Reshaping a minibinder against 4-carboxymuconolactone decarboxylase

The target is 4-carboxymuconolactone decarboxylase from Actinomycetes, and the sequence used here may represent one domain of the enzyme. The site is mostly helical, with a short loop along one side, and mixes aromatic and aliphatic surface with charged and polar groups.

Target sequence: MEDPLSPHLTSPWRTPMSSQAEGPTDGGAVPRSPREPYEEGLKVRREVLGDAHVDRALAGTTGFTADFQDLITRYAWGEIWTRPGLDRRTRSCITLTALVARGHLEELAMHVRAARRNGLTADEIKEVLLQTAVYCGVPAANSAFAVAQRVLAEDGDI

Starting binder, a 90-residue miniprotein: SDFDDFEDEDLALMFRIMRRGFRSEAREALREGASKEEILETAREALEQIREYYAEIPGFFGGFDADEIIERLYELFKRELEEILRERRR

Every complex here is a computed model, and every binding outcome is a prediction drawn from those models, with nothing measured.

The binder's first helix lies across the target's F64, D67, F68 and L71. Its second helix runs from the target loop at T62 to T65 toward the target's R45, H53 and W77, and the binder loop that follows reaches the target's I72, A76 and L99. Each candidate is made from, and compared with, the best design so far, which I call the incumbent. All changes are in the binder.

The candidate A55E is predicted to be neutral, and the starting design remains the incumbent. In the second helix, alanine packs against the target's M110, and glutamate does the same, presumably through its methylene groups. The new charge finds no partner. Elsewhere, binder Y53 loses its hydrogen bond to target T61 and binder I57 leaves target A76, at no evident net cost.

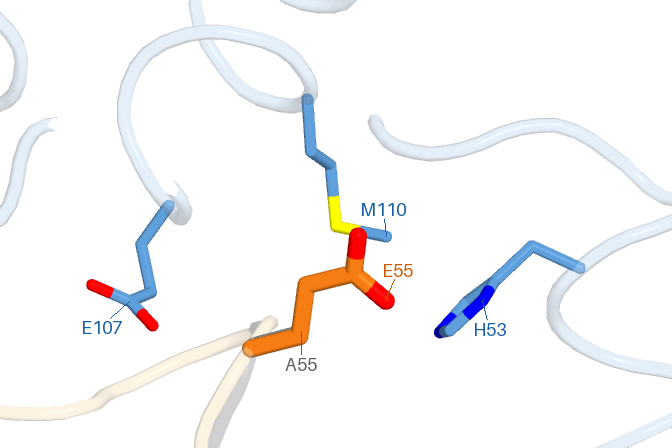
A55E is shown with the target's H53, E107 and M110, with the old side chain gray, the new one orange and target residues blue. Each close-up shows one of several predicted models, with close polar atoms joined by dashes; the discussion ignores those that don't recur across predictions.

M14E is predicted to be strongly deleterious and is dropped. The methionine, in the first helix, rests on the target's F68, whereas the glutamate variant has no reliable modelled pose. A flexible, nonpolar side chain suits an aromatic face, and the likely trouble is the cost of stripping water from a carboxylate in such greasy surroundings.

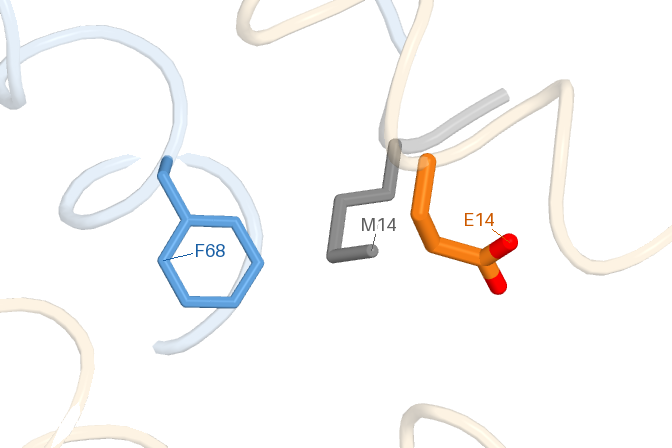
M14E is shown with the target's F68.

For E52Y, the prediction is beneficial, and this candidate becomes the incumbent. The glutamate in the second helix only grazes the target's H53, while tyrosine lies against the target's H53, R56 and A57. A broad ring is well suited to covering histidine, arginine and a small methyl group, and that added packing probably explains the gain. It comes even though binder Y53 gives up its hydrogen bond to target T61.

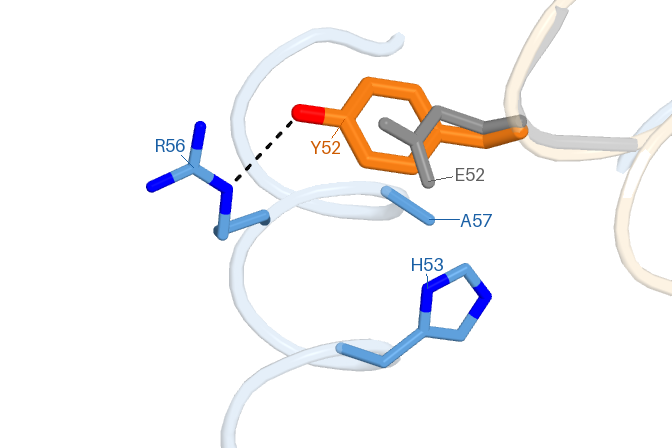
E52Y is shown with the target's H53, R56 and A57.

A46T is predicted to be deleterious, so alanine stays. This second-helix residue sits against T62 and F64 of the target loop. Threonine keeps those contacts, reaches target T65 and hydrogen bonds to T62, but binder I57 comes away from target I72. My inference is that the branched side chain crowds a close approach and shifts the binder, costing more than the hydrogen bond returns.

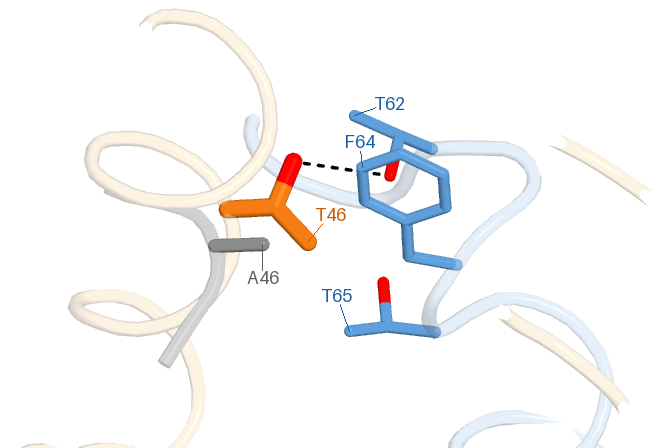
A46T is shown with the target's T62, F64 and T65.

With S24R, the predicted effect is neutral and the incumbent is unchanged. Serine in the first helix has no consistent contact with the target. Arginine reaches across to form a salt bridge with target D67 and a hydrogen bond to the backbone of target G63. At the rim of an interface, such bonds compete with water and require a long side chain to hold still, which may cancel their value.

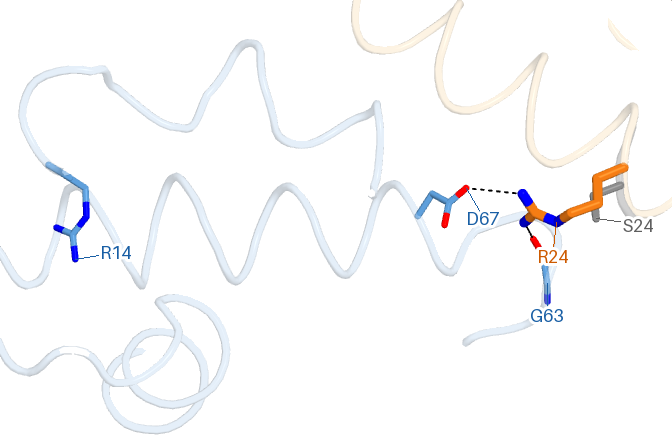
S24R is shown with the target's R14, G63 and D67.

The change I17V is also predicted to be neutral and is not adopted here. Isoleucine in the first helix packs against the target's D67, F68 and L71. Valine, one carbon shorter, lets go of L71 but keeps the others, suggesting that the extra reach adds little.

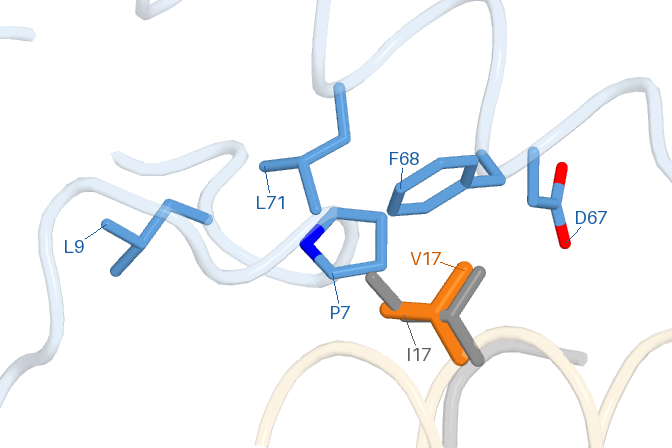
I17V is shown with the target's P7, L9, D67, F68 and L71.

A46F is predicted to be strongly deleterious and is discarded. Where alanine fits against the target's T62 and F64, phenylalanine leaves the model unable to place the binder with confidence. An aromatic ring beside F64 might sound attractive, but together with the threonine result this points to a space with room for little more than a methyl group.

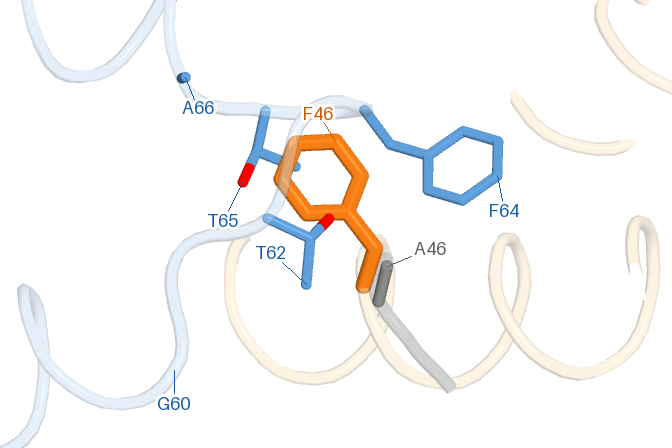
A46F, laid onto the earlier design's pose, is shown with the target's G60, T62, F64, T65 and A66.

The pair I17V+Q49N is predicted to be beneficial, and both changes enter the incumbent. Valine again holds the target's D67 and F68 without L71. In the second helix, the incumbent's glutamine only packs against target G60; asparagine keeps that contact and hydrogen bonds to the backbone of target A57, a bond glutamine had made in the starting design. Binder Y53 also gains packing against the target's R45 and I72.

Since I17V alone makes no difference on the same background, the gain probably comes from Q49N or from the combination. The shorter amide may meet the target backbone with less strain and let the helix settle closer.

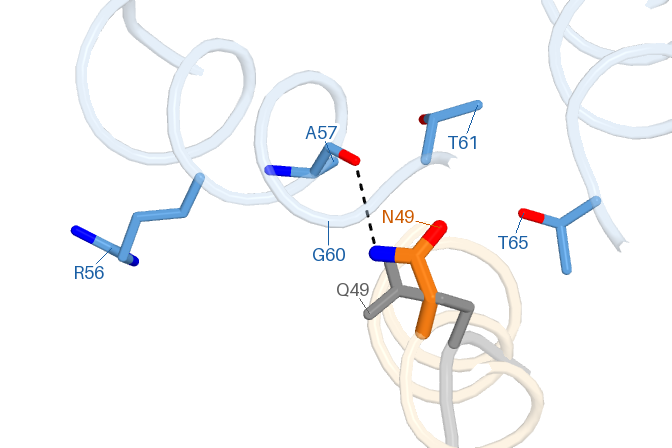
The Q49N change is shown with the target's R56, A57, G60, T61 and T65.

E9F+G21Q is predicted to be strongly deleterious, and neither change is kept. Both lie in the first helix. Glutamate only brushes the target's E2 and S11, and phenylalanine finds no lasting contact. Glycine just reaches target G63, whereas glutamine packs against the target's G63, F64 and D67, hydrogen bonding to the backbone of G63 and D67 and to the D67 side chain. Meanwhile, binder V17 loses target F68.

The glutamine may prop the helix away from its hydrophobic seat, though the exposed phenylalanine could also contribute. This pair cannot separate the two effects.

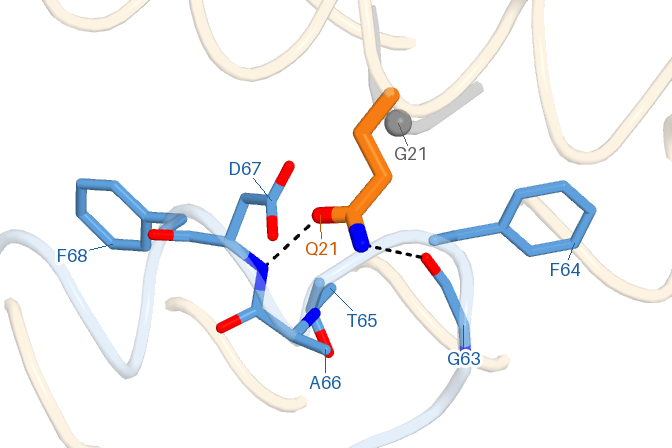
The G21Q change is shown with the target's G63, F64, T65, A66, D67 and F68.

For Y54E+E56D, the prediction is strongly deleterious, and the incumbent stands. Near the end of the second helix, binder Y54 packs against target E107. Binder E56 forms a salt bridge with target R45, packs against the target's L49 and H53, and hydrogen bonds to the target's H53 and W77, with a backbone hydrogen bond to target H111.

The variant yields no dependable pose. Glutamate at 54 would put like charges together, and aspartate at 56 may be too short to reach its partners. Either could be responsible.

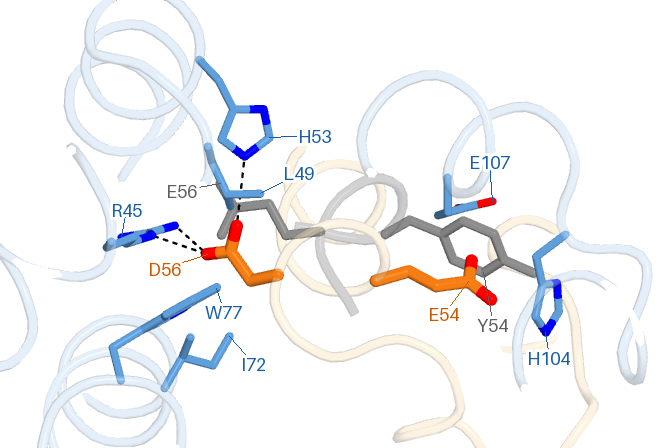
Y54E+E56D is shown with the target's R45, L49, H53, I72, W77, H104 and E107.

E9P is predicted to be neutral and is left behind. The glutamate's faint contact with the target's E2 and S11 disappears, and proline makes no stable contact in its place. Proline usually disrupts a helix, but is perhaps tolerated this near the start of the chain. The apparent indifference of position 9 makes G21Q the likelier cause of the loss in E9F+G21Q, although phenylalanine is never tested alone.

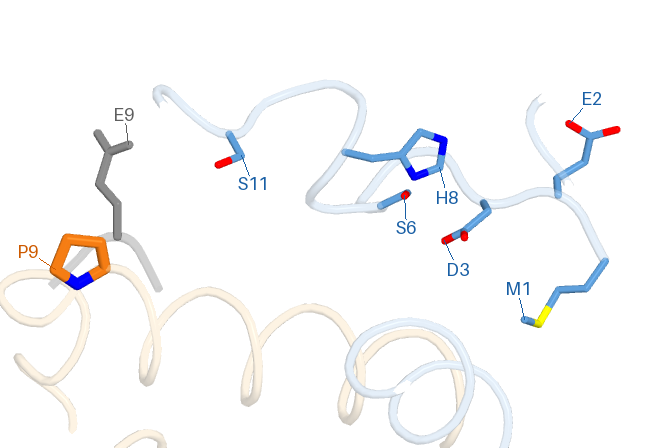
E9P is shown with the target's M1, E2, D3, S6, H8 and S11.

The candidate D10N is predicted to be beneficial and takes over as the incumbent. Aspartate in the first helix has no persistent target contact, and asparagine only skims the target's W13 and Y75. Such light contact does not really explain the gain. Removing a negative charge near those aromatic rings, with almost no change in size, is one possibility.

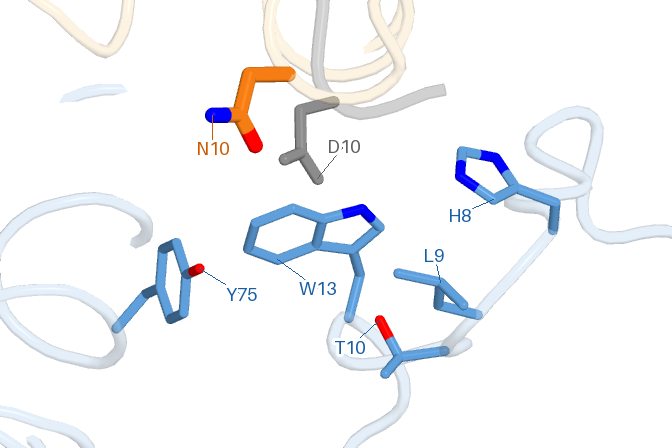
D10N is shown with the target's H8, L9, T10, W13 and Y75.

V17S+A46L is predicted to be strongly deleterious and is set aside. Valine had packed against the target's D67 and F68, and alanine against the target's T62 and F64; with both replaced, no convincing pose emerges. Serine removes nonpolar cover from F68, while leucine adds bulk where threonine and phenylalanine already fare poorly. Crowding at 46 could be enough, but the serine's share is unknown.

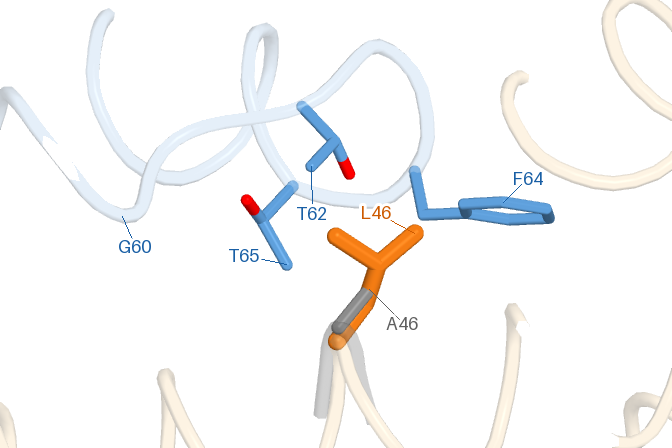
The A46L change, laid onto the earlier design's pose, is shown with the target's G60, T62, F64 and T65.

The predicted effect of N10H is deleterious, so asparagine is retained. Histidine replaces the glancing contact with the target's W13 and Y75 by packing on Y75 and hydrogen bonding to it. However, binder Y53 loses target R45 and binder I57 loses target I72. The larger ring seems to buy a local grip by disturbing the fit farther along the interface.

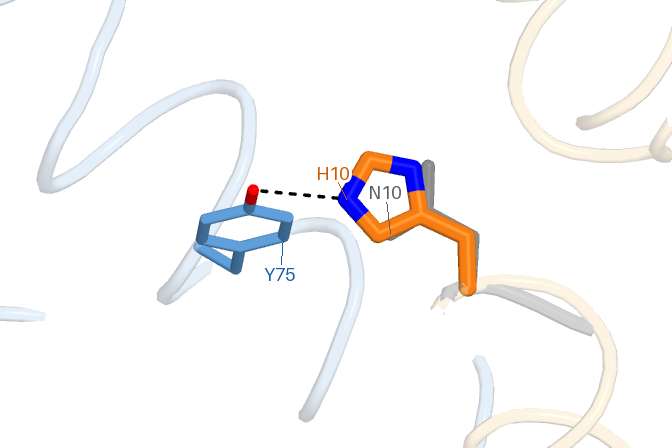
N10H is shown with the target's Y75, with the old binder laid onto the new pose.

E56Q is predicted to be strongly deleterious, and glutamate stays. Glutamine is nearly the same size, yet the model no longer finds a trustworthy pose. An amide cannot form the salt bridge to target R45, and it puts a hydrogen bond donor into the arrangement with the target's H53 and W77. This single change suggests that the carboxylate itself is essential to the modelled binding.

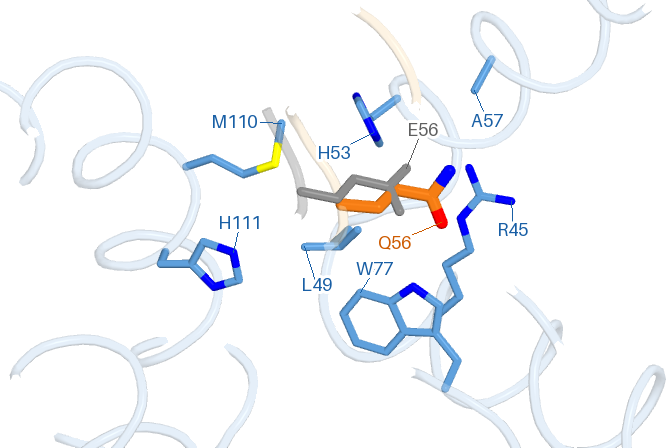
E56Q, laid onto the earlier design's pose, is shown with the target's R45, L49, H53, A57, W77, M110 and H111.

Tried on the present incumbent, which carries N10, E9P is again predicted to be neutral and is not kept. Neither glutamate nor proline maintains a contact with the target here, consistent with position 9 lying outside the working interface.

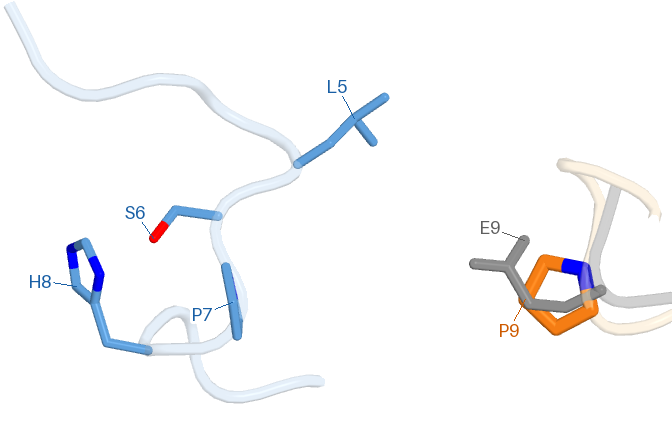
E9P is shown with the target's L5, S6, P7 and H8.

E25G+Y52R is predicted to be strongly deleterious, leaving the incumbent in place. Binder E25 had packed against the target's G63 and F64, and binder Y52 against the target's H53, R56 and A57. The variant cannot be placed reliably. Glycine removes a side chain and may loosen the first helix, while arginine trades the ring for a positive charge beside target R56. The loss cannot be assigned to either alone.

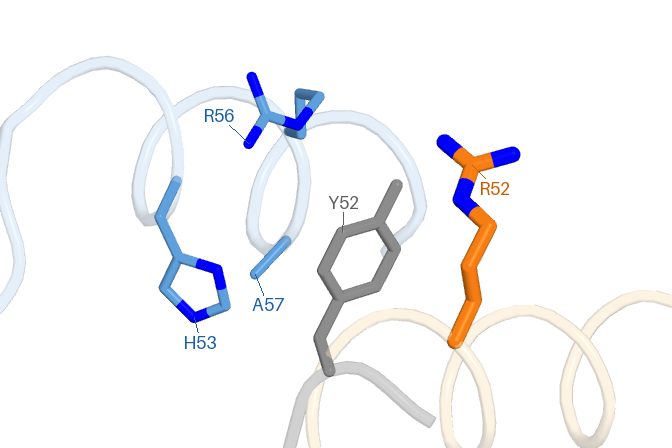
The Y52R change, laid onto the earlier design's pose, is shown with the target's H53, R56 and A57.

The best design overall is therefore D10N+I17V+Q49N+E52Y. It is predicted to bind far better than the starting design, and its interface is modelled with confidence.

Final binder: SDFDDFEDENLALMFRVMRRGFRSEAREALREGASKEEILETAREALENIRYYYAEIPGFFGGFDADEIIERLYELFKRELEEILRERRR

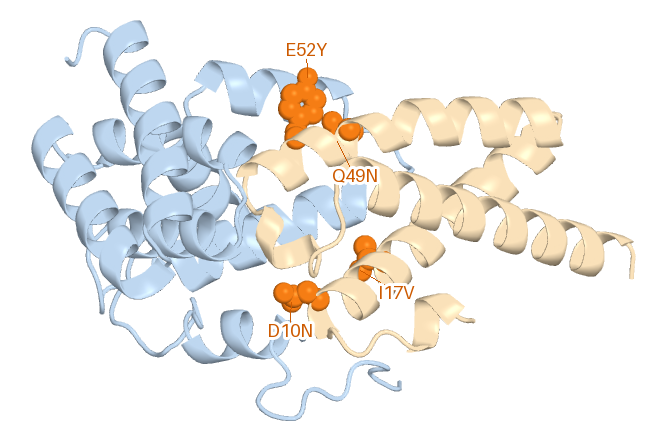
The whole final complex is shown with the target pale blue, the binder pale orange and the side chains that differ from the start as orange spheres.

For this target, the predictions favor a nonpolar surface around its F64 and F68. The binder's M14, V17, M18, I50, Y53, F60 and F61 gather around F68, while its F22, E25, T42, A43 and A46 cover F64. Many of these are never varied, so their roles rest on the modelled contacts. Among those tested, position 14 favors methionine over a charge, 17 accepts valine or isoleucine, and 46 favors alanine over every larger residue tried.

Along the binder's second helix, the predictions favor glutamate at 56 to meet the target's R45, H53 and W77, tyrosine at 52 to cover the target's H53, R56 and A57, and probably a short amide at 49 for the target backbone. In the first helix, the small, uncharged asparagine does best at 10, while positions 9, 24 and 55 show no gain from the changes tried. The things to avoid are charge against the target's F68, bulk at binder position 46 and probably 21, loss of the carboxylate at 56, and new hydrogen bonds that come at the expense of hydrophobic packing elsewhere.